Engineer: How does a small helical protein fit a surface that mixes greasy aromatic rings, acidic side chains and exposed loop backbone? That is the problem at this site on the KNR4-like cell wall assembly/cell proliferation coordinating protein from Pseudomonadota.

The target is: MSIVDTYLTGLYQALPAQDLEQLKHSHGASEADLSRLLARYPQAPASLLELLGRLDGTHFRKYPNGEVFVLVLGSDVFEYPYYLSSVEQILEEAGQYNDSIADVYGDYVDEDPELLDPAIDGQLAMGERLCFSQCMNNGGTSRLYIDFNPAAGGSVGQVVRYLHDPDSYKVIAASFDDYLKQLVDQNYEFIFEDE

The starting 81-residue minibinder is: SEFEEALAEEGLKGLLDVMEDFIIELMRQGHDDIEVKLIMHALQILKKIQQASPDGELSEKELEFLKMVYNSLMRYIAEHQ

Analyst: Every structure and binding outcome here comes from prediction, not measurement. Each mutant is compared with the reference, the best design up to that point.

Engineer: Is the mutant with H41M, I49L and R75H a predicted improvement or a regression?

Analyst: A large regression. In the starting binder, H41 on helix 3 sits among the target's F60, F69, L71 and Y83 and hydrogen-bonds to Y83. Binder I49 touches target F192 and E193, while R75 on helix 4 touches target G139. The mutant cannot be placed reliably. Methionine would give up the histidine's hydrogen bond, but no mutation can be blamed alone.

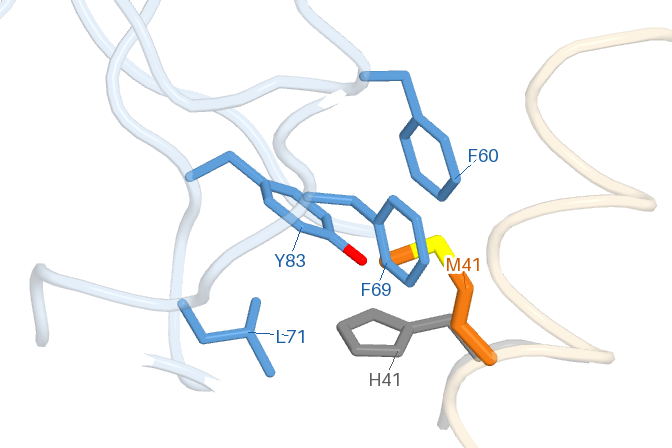
H41M overlaid on the reference pose, with the old side chain gray, the new one orange, and target F60, F69, L71 and Y83 blue. Here and below, any dashes link polar atoms that lie close in one sampled model; the discussion ignores those that don't recur across predictions.

Engineer: Does L38K do anything to predicted binding?

Analyst: Yes, it weakens it greatly. L38, on helix 3, rests against the target's F60, Y83 and M136, and with lysine no dependable complex emerges. Burying a charge in that hydrophobic patch is probably too costly.

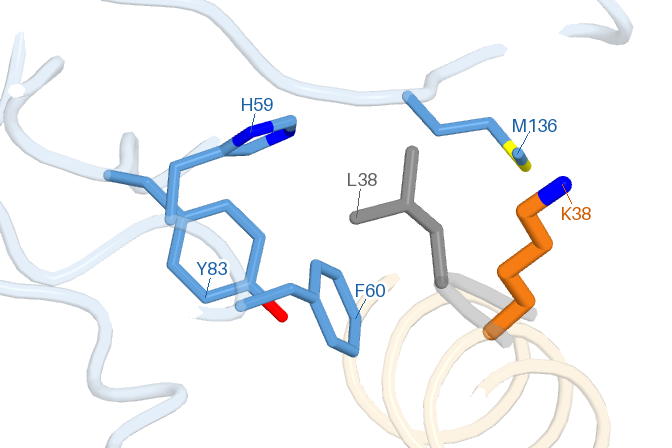
L38K beside target H59, F60, Y83 and M136.

Engineer: Is K37V tolerated without loss of predicted affinity?

Analyst: No, much of it is lost. Binder K37 lies against target F60, whereas the mutant's placement is uncertain. Valine may be too short to reach the ring as lysine's methylenes do, and it is less suited to a helix.

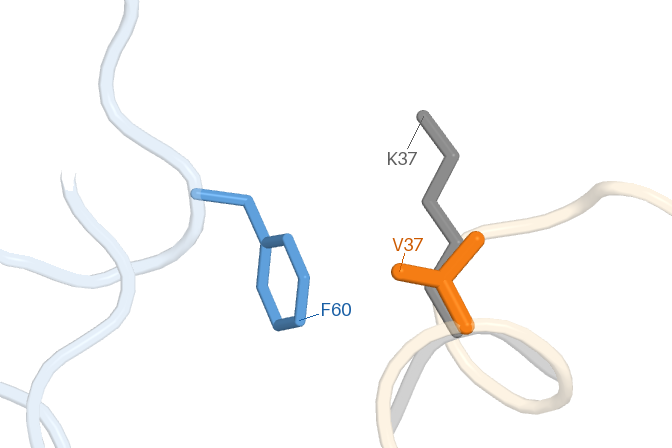
K37V overlaid on the reference pose, beside target F60.

Engineer: Where does K48R fall: stronger binder, weaker binder or no change?

Analyst: A much stronger binder, as modelled. K48, on helix 3, hydrogen-bonds to target Q18. Arginine keeps that bond and adds a salt bridge to target E193, so its broad guanidinium group may be better at spanning neighbouring polar partners. Binder R75 also gains a hydrogen bond to the target's G139 backbone. This mutant becomes the reference.

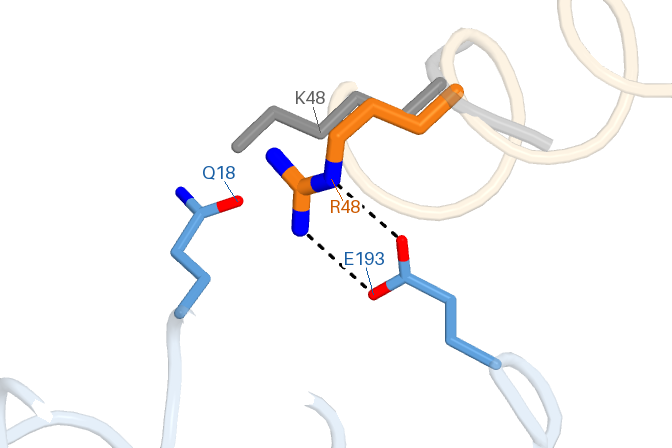
K48R with target Q18 and E193.

Engineer: With R48 in place, is binding worse or better with L38K?

Analyst: Far worse, by prediction. Leucine here contacts target F60 and Y83, and lysine again leaves no credible bound arrangement. The gain at position 48 apparently cannot pay for a charge among those rings.

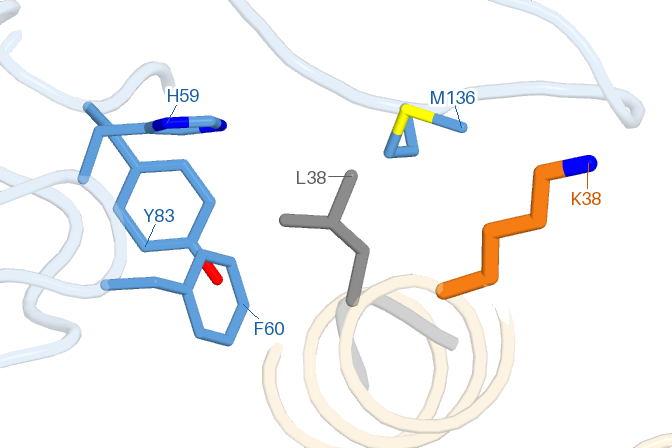
L38K with target H59, F60, Y83 and M136.

Engineer: What's the likely effect of M68S?

Analyst: Likely a gain in predicted binding. M68, on helix 4, touches target Y80, M136, N137 and N138. Serine stays against Y80 and N137 and hydrogen-bonds to the N138 backbone through both its side chain and its own backbone. A smaller residue may let the loop settle closer. The binder loses hydrogen bonds from R48 to target Q18 and from R75 to target H164, yet M68S is carried forward.

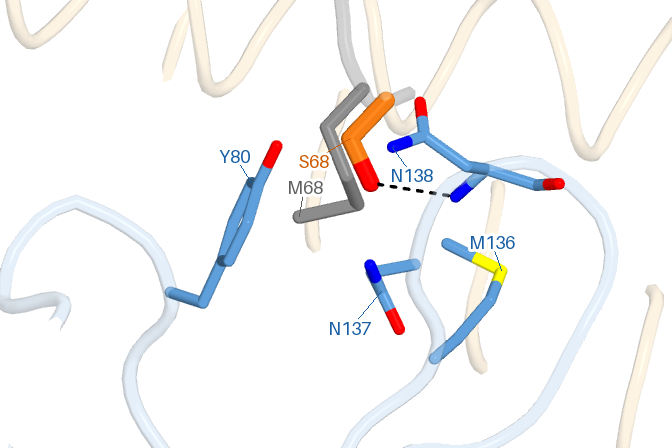
M68S with target Y80, M136, N137 and N138.

Engineer: Is combining E35D, E64K and R75T an improvement or a regression?

Analyst: A predicted improvement, and all three join the reference. Binder position 35 has no lasting target contact either way, and T75 touches target G139 as arginine does. On helix 4, E64 puts a negative charge near target E79, while lysine keeps the contact without the repulsion. That is a plausible cause, though the combination cannot prove it.

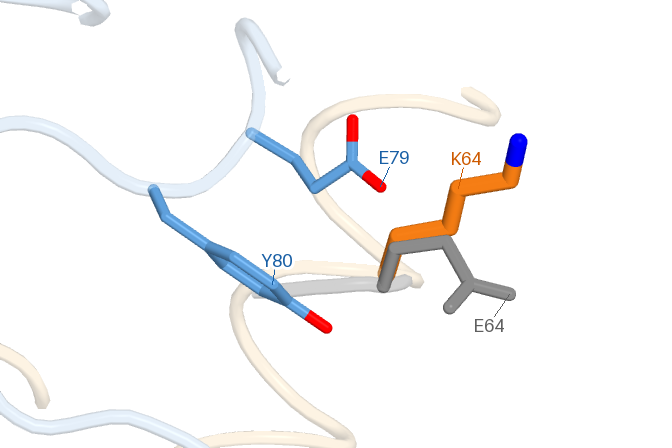
E64K with target E79 and Y80.

Engineer: Does S72I do anything to binding?

Analyst: Yes, it sharply weakens computed binding. S72, on helix 4, touches target M136 and hydrogen-bonds to the backbone of N138 and G139. Isoleucine merely leans on N138, having no polar group to replace those bonds. Contacts shift elsewhere too, with binder I39, E62 and K64 losing target M136, F192 and E79, respectively.

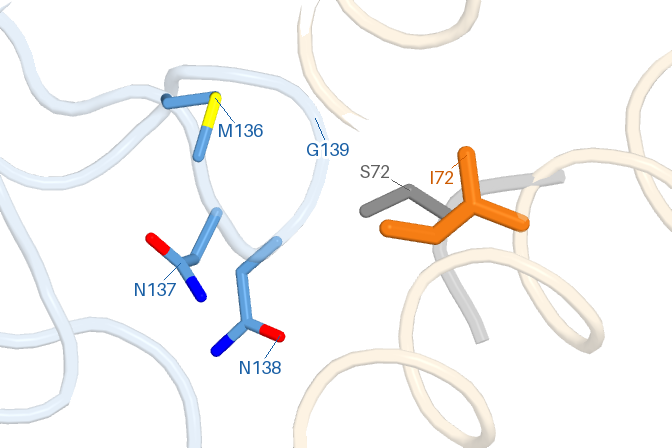
S72I with target M136, N137, N138 and G139.

Engineer: Is S72T tolerated?

Analyst: No, predicted affinity drops, though less than with isoleucine. Threonine retains the contact with target M136 and the bond to the G139 backbone, but loses the bond to N138. Its extra methyl may keep the hydroxyl from sitting as serine's does.

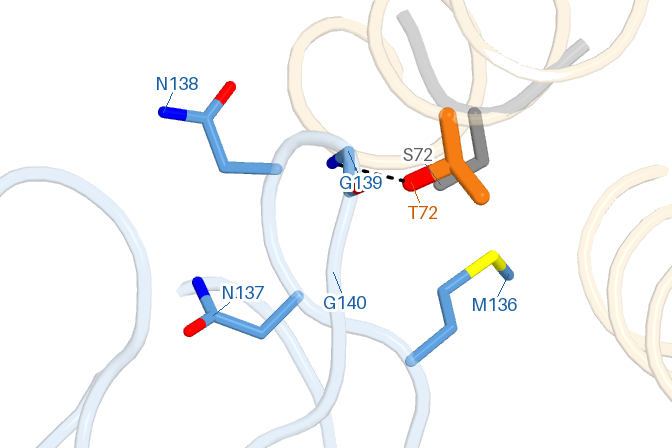
S72T beside the target stretch from M136 to G140.

Engineer: Which bin does I49L belong in: stronger, weaker or no change?

Analyst: No change in modelled binding. Leucine meets target F192 and E193 from helix 3 just as isoleucine does, suggesting that the branching matters little here. The reference keeps I49.

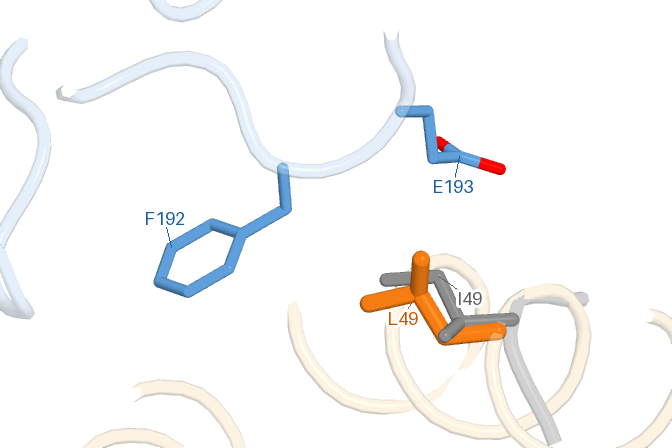
I49L with target F192 and E193.

Engineer: Is binding worse or better with K37Q, H41W and K64R?

Analyst: Predicted to be far worse. In the reference, K37 touches target F60, K64 touches target E79, and H41 hydrogen-bonds to target Y83 and the F69 backbone. The mutant has no trustworthy pose to compare. Tryptophan may be too bulky for the histidine's niche, but the other mutations could contribute.

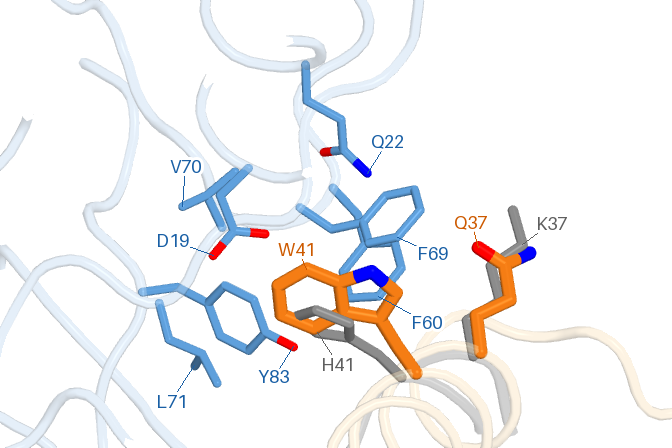
H41W and K37Q overlaid on the reference pose, with target residues including F60, F69, L71 and Y83.

Engineer: What's the likely effect of I45K, F65M and S72R?

Analyst: A large loss in expected binding. On helix 3, I45 touches target E193, whereas lysine forms salt bridges with target D19 and D194. On helix 4, M65 keeps phenylalanine's contacts with target P81 and F192, but R72 gives up serine's backbone bonds and only touches target G139. That fits the other losses at position 72 without isolating the cause. New salt bridges do not guarantee a better design.

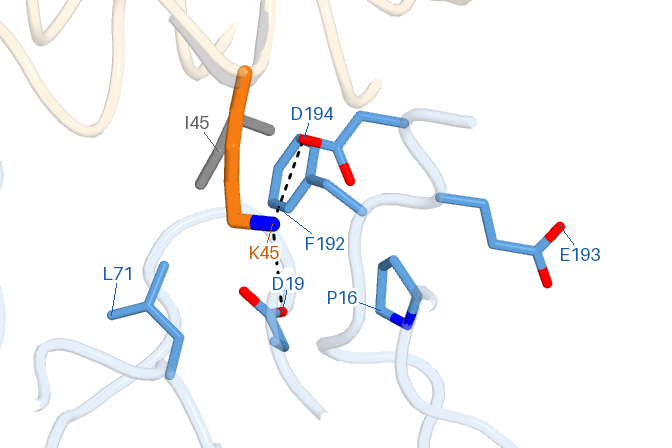
I45K with target residues including D19, L71, E193 and D194.

Engineer: Is S72D an improvement or a regression?

Analyst: Neither; it is predicted to perform on par. Aspartate touches target M136 and N137 and, like serine, hydrogen-bonds to the backbone of both N138 and G139. A short polar side chain that engages both seems sufficient. S72 stays in the reference.

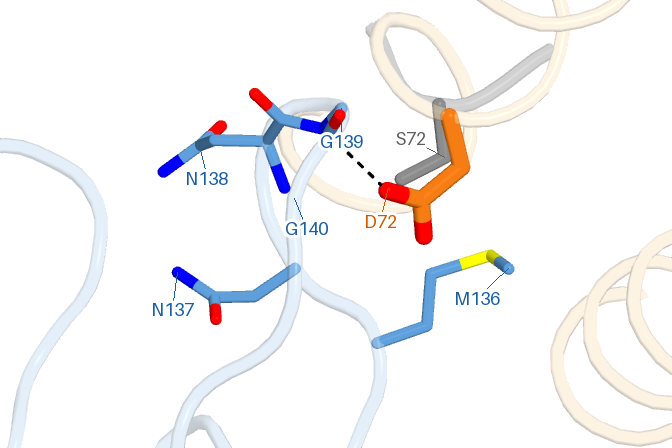
S72D beside target residues M136 through G140.

Engineer: Do I45M, K64H and S72Q together do anything to binding?

Analyst: Yes, they weaken it in the prediction. Binder M45 adds target L71 and F192 to the E193 contact, and H64 gains a hydrogen bond to target E79. Q72 bonds to the target backbone at N137, G139 and G140, but misses N138. The particular partner may matter more than hydrogen bonding in general, although the mutations cannot be separated.

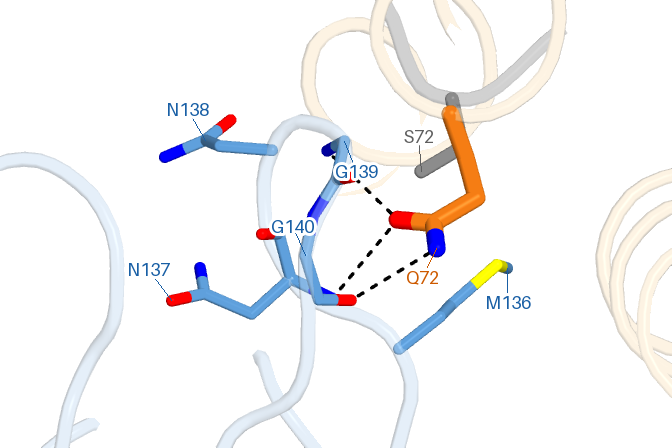
S72Q beside target residues M136 through G140.

Engineer: Is I49S tolerated?

Analyst: Yes, with predicted affinity about unchanged, so I49 stays. Serine trades isoleucine's packing against target F192 and E193 for a hydrogen bond to the E193 backbone. Binder R48 also loses its salt bridge to E193, which cautions against treating that bridge as indispensable.

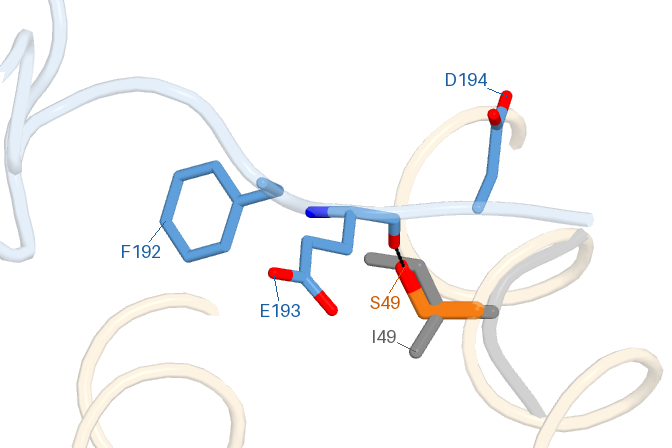
I49S with target F192, E193 and D194.

Engineer: How would you sort the mutant with I39T, E62Y and T75H: stronger, weaker or no change?

Analyst: Much weaker, as computed. I39, on helix 3, rests on target M136, which threonine only grazes. On helix 4, Y62 and H75 retain the contacts with target F192 and G139, but neighbouring K61 loses F192 and its bond to the target's E189 backbone. Either disturbance could be responsible.

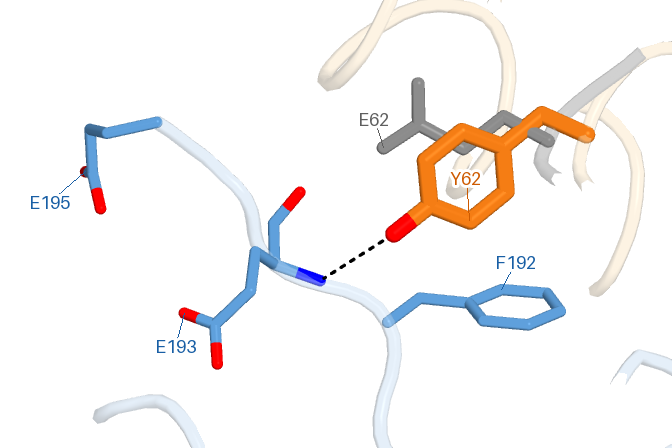
E62Y with target F192, E193 and E195.

Engineer: Is binding worse or better with K37R, I39F and E62Q?

Analyst: Far worse in the model. The new side chains still meet target F60, M136 and F192, respectively, and R37 adds a salt bridge to target E67. Binder T75 loses touch with target G139, but the contacts do not explain so large a drop.

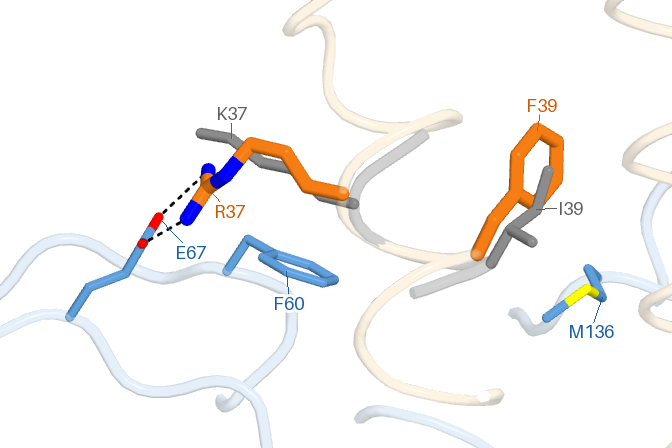
K37R and I39F with target F60, E67 and M136.

Engineer: Which design is best overall?

Analyst: The one carrying E35D, K48R, E64K, M68S and R75T. It ranks far above the start, with a confidently predicted interface.

Its sequence is: SEFEEALAEEGLKGLLDVMEDFIIELMRQGHDDIDVKLIMHALQILKRIQQASPDGELSEKELKFLKSVYNSLMTYIAEHQ

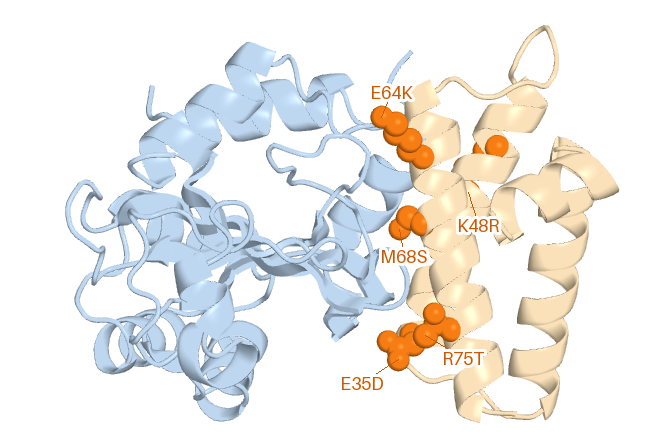
The final complex, with the target pale blue, the binder pale orange and side chains that differ from the start as orange spheres.

Engineer: What does this target want from a binder?

Analyst: On helix 3, the predictions favor a hydrophobic L38 against target F60, Y83 and M136, and a long side chain such as K37 across F60. They prefer arginine to lysine at 48, near target Q18 and E193, while position 49 accepts isoleucine, leucine or serine. The best design also keeps H41 bonded to target Y83 and F69, I39 on M136, and F65 on P81 and F192, though these binder residues change only in combinations.

On helix 4, the predictions favor small polar residues that bond to the target's loop backbone around N138: serine at 68, and serine or aspartate at 72. Lysine at 64, facing target E79, is a more tentative preference. They argue against a buried charge at 38, valine at 37, and bulky or beta-branched side chains at 72.